The starting design is a 126-residue nanobody that modelling cannot place with confidence on its target, a bacterial DUF2147 domain-containing protein. All structures and binding effects here are computed, and none has been tested experimentally.

Target sequence: MIKSALTLSLGLLSLAAHAQMSPVGLWRSIDDESKQPKAEIRISQNAAGGLSGVVERSLQNNPNTEPNCNLCTDDRKDKPKIGMEIIRGGQQSDGKAVWEGGKILDPENGKNYSLRLTPIDGGKKLEVRGFIGAPILGRTQTWIRVQ

Starting nanobody: EVQLVESGGGLVQPGGSLRLSCAASGFTFTLSDEIHWVRRAPGKGEELVARIRLKTGKTYYADSVKGRFTISADISKNTAYLQMNSLRVEDTAVYYCARIEISENSLFAVPGPPHWGQGTLVTVSS

In silico complex, binder last:
Amino acid sequence: MIKSALTLSLGLLSLAAHAQMSPVGLWRSIDDESKQPKAEIRISQNAAGGLSGVVERSLQNNPNTEPNCNLCTDDRKDKPKIGMEIIRGGQQSDGKAVWEGGKILDPENGKNYSLRLTPIDGGKKLEVRGFIGAPILGRTQTWIRVQ
Amino acid sequence: EVQLVESGGGLVQPGGSLRLSCAASGFTFTLSDEIHWVRRAPGKGEELVARIRLKTGKTYYADSVKGRFTISADISKNTAYLQMNSLRVEDTAVYYCARIEISENSLFAVPGPPHWGQGTLVTVSS
């Protein structure tokens, strides 16, 4: 008997990556004023649902940029900004495509901000909202999914 | 000491106008600043009403006030303003001014810690 049904399932593995309403993936950060790309950040998720975001590369061509986080005050002090984990934690709010409770580090000033992540536009974009204290005063950037 | 002081609130009838001011002292507004107006109505949460990026003049307005409110700033007077026209009863709230400094040299733009004013009460009632 023909067993060609076995070949179909392997060709559909790419469908699992269509979890587009998720912050998981590779993202290009965009300056919200100049609209120029600044970095690529990879967001991953652990088994408990917490997020980790790592700067994979800089897209800025400024040779005078300090490569290390000399103003960081934790385990990241004096470490290279490329390869640094800048997003830590966060959990999906029940029944919503919104992740809250995490932190985002700005490696230029060494400060951690509360973080809200919201995938939008079918998961092609990510609203990244950083704030201290009240979320309403935060600043939102839109990152673009690279994949 | 960094201080923001709101003024210009008060009682006004529906359809009326008010102009709120947010004066800075202990520092000077710069092009790195973004000024926000936030309101808190009785029994409701906070609502971002308007903001202005001083570097570019770009503004944002909540849908509930669009076309009726205008945010502006005069750096030479170290003051930001909210012109409120065609006021409605639902605009009744305490209005707060906040300043956020925006860093342009980071890998991503992030706000600095906000500084808040003390608020000014606007009551719209017949």

Numbering runs sequentially along each chain, without an antibody scheme. Each round edits the current lead, the best nanobody so far.

The first round makes I102->E and P113->W in the binder's CDR3 loop, where neither old residue has reliable contacts. Is this variant predicted to be the better binder? No, it is predicted to be worse. Its placement is also uncertain, so contacts cannot explain the decline. Both edits are dropped.

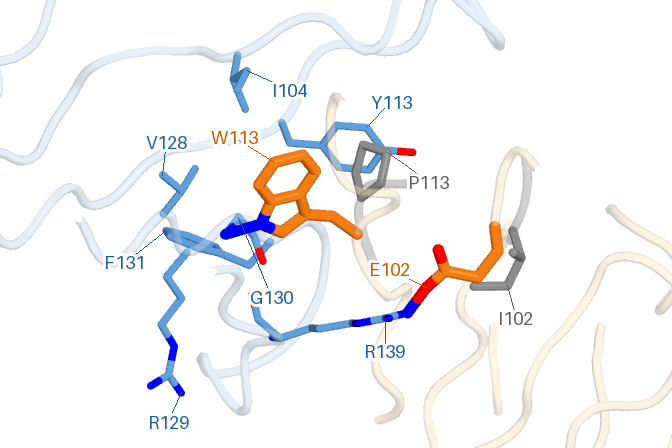
I102->E and P113->W near target Y113, F131 and R139, with old side chains gray, new ones orange and target residues blue. These views use one predicted model apiece and draw its polar contacts as dashes; the text follows the consensus of the predictions, so the two can differ.

Round two makes E104->H, S106->K and L107->D, again at CDR3 positions without known partners. How does it compare with the current lead? Its predicted affinity is a close match. K106 forms a salt bridge with target D106, a backbone hydrogen bond to K38 and a contact with E108. Binder D107 hydrogen-bonds to target T65 and, through its backbone, to E108, while H104 finds no lasting partner. Repulsion between D107 and E108 may offset the gains. The lead is unchanged.

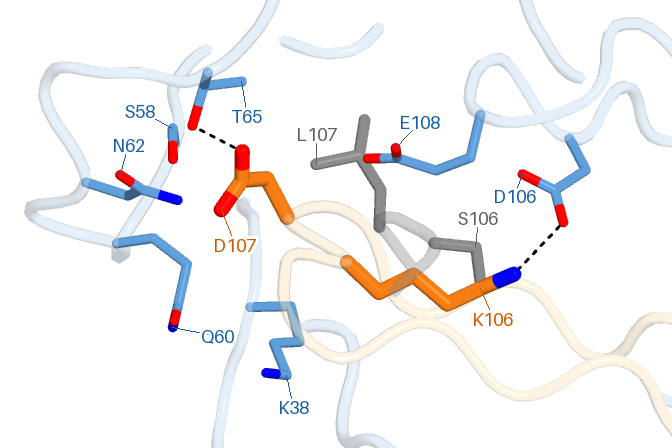
S106->K and L107->D with target K38, T65, D106 and E108.

What is the verdict on S106->T with P114->S, replacing two CDR3 residues whose contacts are undefined? Neutral: predicted binding is essentially unchanged. These small polar side chains leave the nanobody without a settled position, and neither is kept.

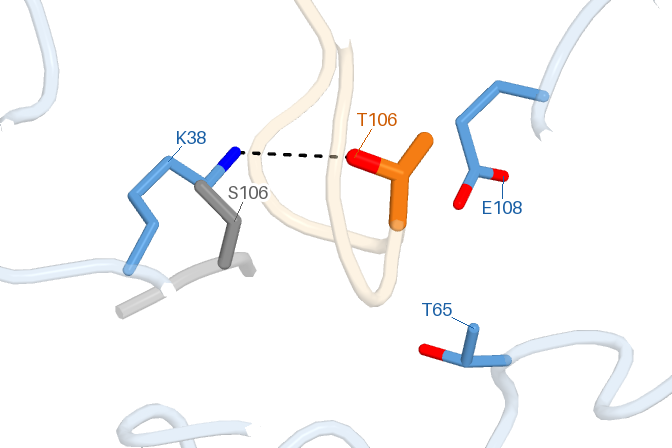
S106->T with target K38, T65 and E108.

Round four pairs P111->E with P114->L, removing two CDR3 prolines that have no dependable contacts. Does that do anything to binding? Not really, by the prediction. The model remains unsure where the binder sits, and the starting design stays in the lead.

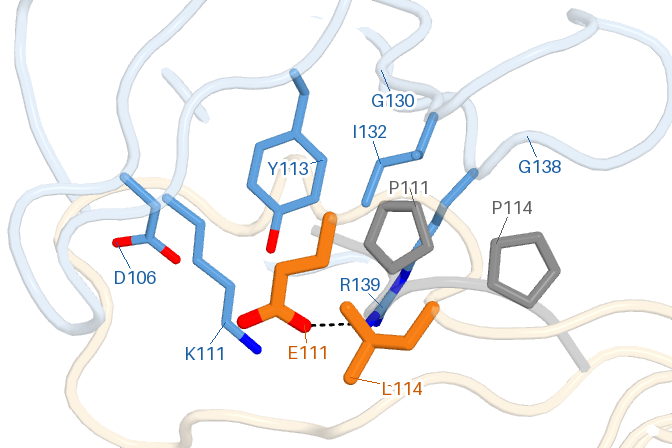
P111->E and P114->L with target K111, Y113, I132 and R139.

Does P111->D alone, replacing one of those same unplaced prolines, give better affinity than the current lead has? Yes, far better predicted affinity. Binder D111 makes a salt bridge and a backbone hydrogen bond with target K111. Aspartate offers a negative charge and a backbone NH, both absent from proline, which may help anchor the loop. Glutamate offers them too, so its extra length or the accompanying P114->L may account for the previous result. This variant becomes the lead.

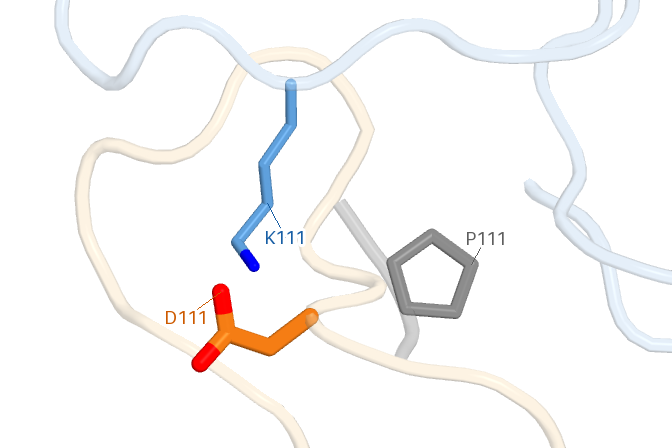
P111->D beside target K111.

Round six makes E34->I in CDR1 and F108->L in CDR3. E34 forms a salt bridge with target R139, while F108 rests on a strand surface formed by target I104, Y113, V128, G130, R139 and Q141. Keep, cut or indifferent? Cut; predicted binding worsens greatly. I34 has no consistent partner, the binder shifts, and L108 lands among target I41, I86, I104 and W143. A new salt bridge from binder R53 to target D32 does not rescue it. Losing the acid, the aromatic ring or both could be responsible.

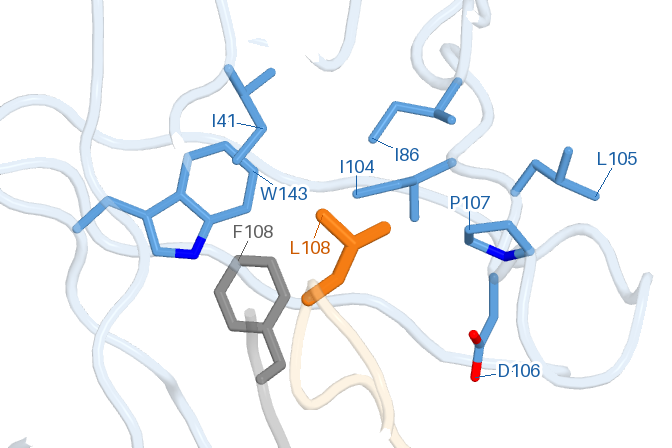
F108->L with target I41, I86, I104 and W143.

Next come R53->Y in CDR2 and F108->N. R53 lies near the like-charged target R139, and F108 covers the same strand surface as before. Is this variant predicted to bind better? No, far worse, and it no longer has a reliable placement. Small, polar asparagine is probably a poor substitute for a ring on a largely hydrophobic patch, although R53->Y may contribute. Both are discarded.

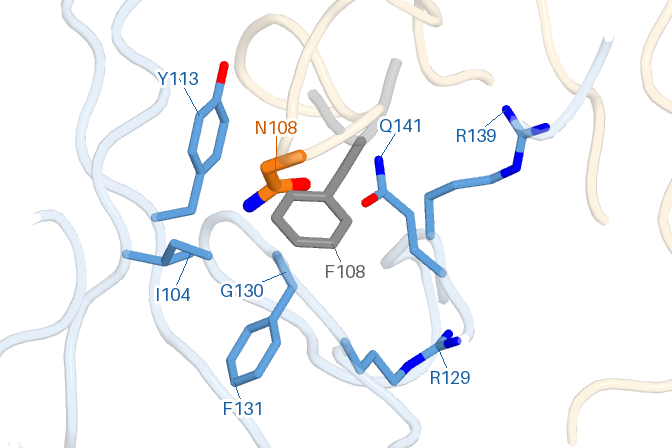
F108->N with target I104, Y113, G130, R139 and Q141.

Round eight combines E34->I, L107->F and P113->E. E34 pairs with target R139; L107 lies against target I104 and D106, with backbone hydrogen bonds to D106 and Q141; and P113 grazes target I132. How does the variant compare with the lead? Its predicted affinity falls far short. In a shifted pose, F107 keeps the backbone bonds but meets target V55 and P107, E113 presses against target I132, and I34 only brushes R139. The lost salt bridge and a charge beside a hydrophobic residue are plausible costs, but they cannot be separated here. No edit is retained.

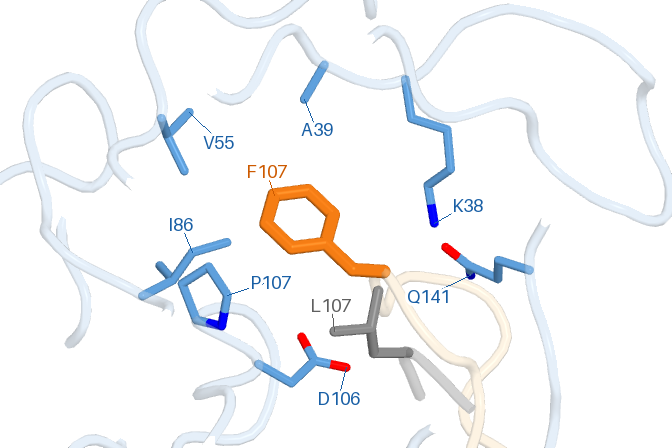
L107->F with target V55, D106, P107 and Q141.

What is the verdict on R53->D, which reverses the positive CDR2 charge near target R139? Neutral, with modelled binding about the same. D53 makes no stable contact, and binder D111 loses its salt bridge to target K111. Relief from repulsion may balance that loss, or neither interaction may matter much. The lead keeps R53.

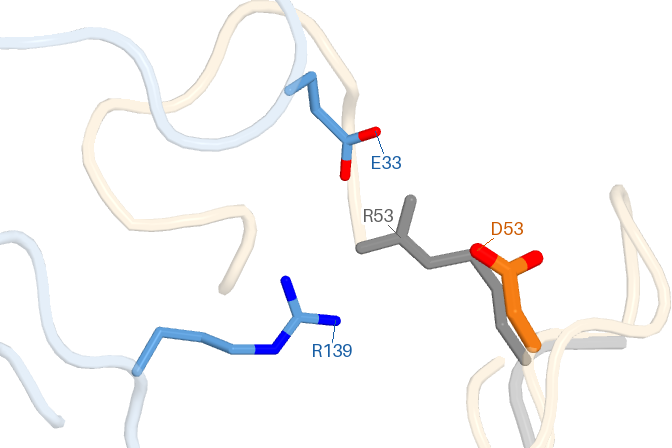
R53->D with target E33 and R139.

Round ten makes S103->D and V110->I in CDR3. S103 has no regular partner, while V110 touches target I132 and forms a backbone hydrogen bond to Y113. Does the pair affect binding? Yes, it is predicted to strengthen it. I110 preserves those interactions and also nestles against target Y113, G138 and R139, whereas D103 only skims target N109. Fuller packing by isoleucine is a likely reason, though neither edit is tested alone. Both enter the lead alongside D111.

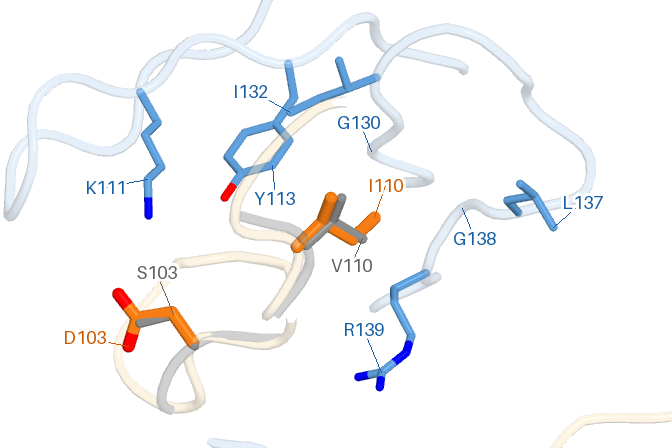
S103->D and V110->I with target Y113, I132, G138 and R139.

Binder I110 now contacts target Y113, I132, G138 and R139. Does I110->F give better affinity than the current lead has? No, the computed affinity is poorer. The pose changes, bringing F110 onto target I104, Y113, V128, G130 and Q141, the patch seen earlier under binder F108. Binder R53 and K55 gain salt bridges to target E33, but A98 leaves target L137 and S106 loses a hydrogen bond to target N109. In this loop, accommodating the ring seems to cost more than it returns. I110 stays.

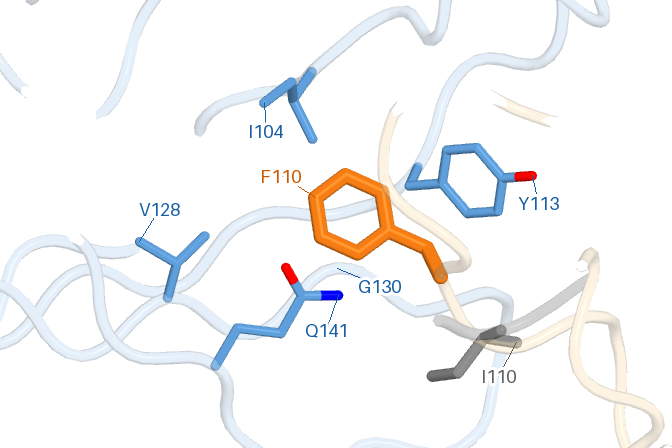
I110->F with target I104, Y113, V128, G130 and Q141.

D111->P restores the original proline in place of the aspartate that pairs with target K111. Keep, cut or indifferent? Cut; binding is expected to be much weaker. The binder moves and P111 settles against target G138 and R139. The salt bridge is gone, as are the contacts of binder I100 with target L137 and of binder L107 with target I104. The aspartate appears to support this particular arrangement of the loop.

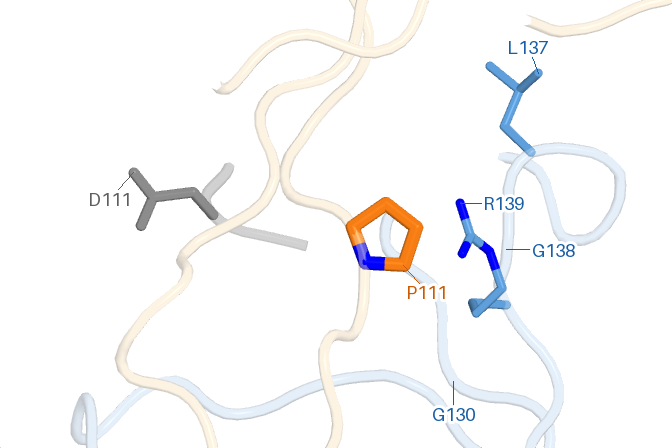
D111->P with target G130, L137, G138 and R139.

In CDR3, I100 leans on target L137. Is the I100->T variant predicted to be the better binder? No, it is predicted to be comparable. Threonine still touches L137, perhaps because it shares isoleucine's branched shape and retains a methyl group. The lead keeps I100.

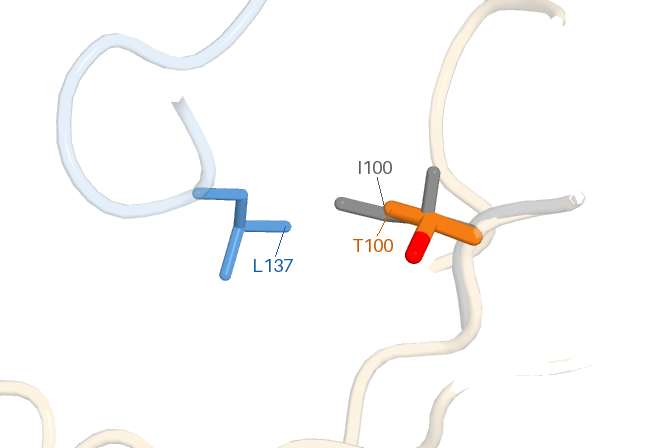
I100->T beside target L137.

Round fourteen combines E34->I, I110->F and D111->P. E34 and D111 form salt bridges with target R139 and K111 respectively, and I110 sits against target Y113, I132, G138 and R139. How does this variant compare with the current lead? It outperforms it by a wide margin in predicted affinity, and takes over as lead.

The binder repositions. F110 covers target I104, Y113 and G130; P111 fits against target G130, F131, G138 and R139; and I34 lies along R139. Binder F108 now occupies the neighbouring site around target I86 and W143, and R53 gains a salt bridge to target E33. I110->F and D111->P each hurt this same lead alone, so their effects depend on context. Plausibly, proline holds the loop in a shape that seats both rings, while I34 suits the new packing around R139, but no single edit can take the credit.

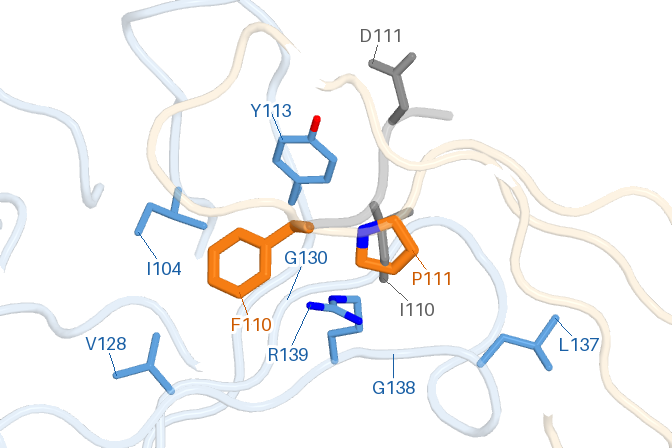
I110->F and D111->P with target I104, Y113, G130, G138 and R139.

Binder P111 now meets target G130, F131, G138 and R139, and P113 rests on target I132. What is the verdict on P111->L with P113->F? Unfavourable, with far weaker predicted binding. L111 retains only G138 and R139, F113 hardly reaches I132, and binder A98 loses target L137. The larger side chains make less contact, suggesting that one or both prolines contribute a compact shape and a constrained backbone. Both edits are rejected.

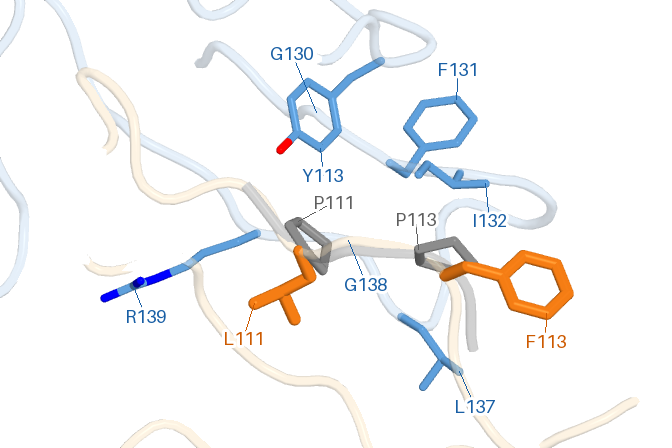
P111->L and P113->F with target G130, F131, I132, G138 and R139.

The best design overall comes from round fourteen and is predicted to bind far better than the start, with a confidently modelled interface. Its net edits are E34->I, S103->D and V110->F, since position 111 has returned to proline.

Final nanobody: EVQLVESGGGLVQPGGSLRLSCAASGFTFTLSDIIHWVRRAPGKGEELVARIRLKTGKTYYADSVKGRFTISADISKNTAYLQMNSLRVEDTAVYYCARIEIDENSLFAFPGPPHWGQGTLVTVSS

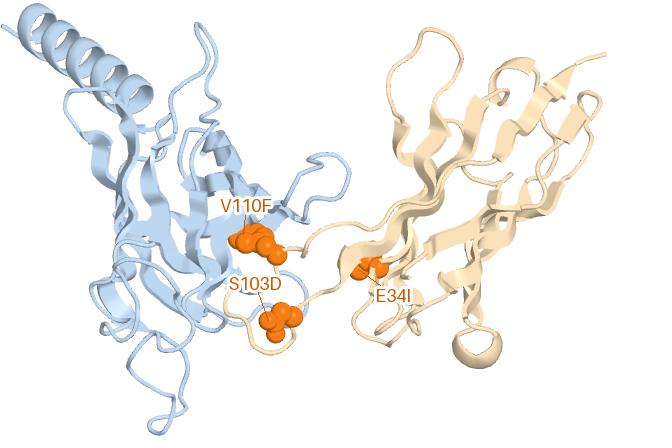
The whole final complex, with the target pale blue, the binder pale orange and side chains that differ from the start as orange spheres.

Against this target, the predictions favour a CDR3 that lays two aromatic rings across the strands: F108 by target I86, I104 and W143, and F110 by target I104, Y113 and G130. They favour this arrangement with proline at binder positions 111 and 113 and isoleucine at 34. With an aliphatic residue at 110 and glutamate at 34, they instead prefer aspartate at 111, facing target K111.

Around that core, the backbone of binder residues 107 to 109 hydrogen-bonds to target D106, Q141 and R139. Target L137 is surrounded by the mostly nonpolar binder residues H36, A98, I100, P114 and W116, with threonine tolerated at 100 in an earlier lead. Complementary charges pair binder D103 with target K111 and binder R53 with target E33, although new salt bridges alone do not ensure a better prediction.

The results argue against variants that trade F108 for a smaller or polar side chain, or that replace both prolines at 111 and 113 with bulky residues. They also argue against introducing F110 or restoring P111 in isolation: the predicted gain appears when I34, F110 and P111 are present together.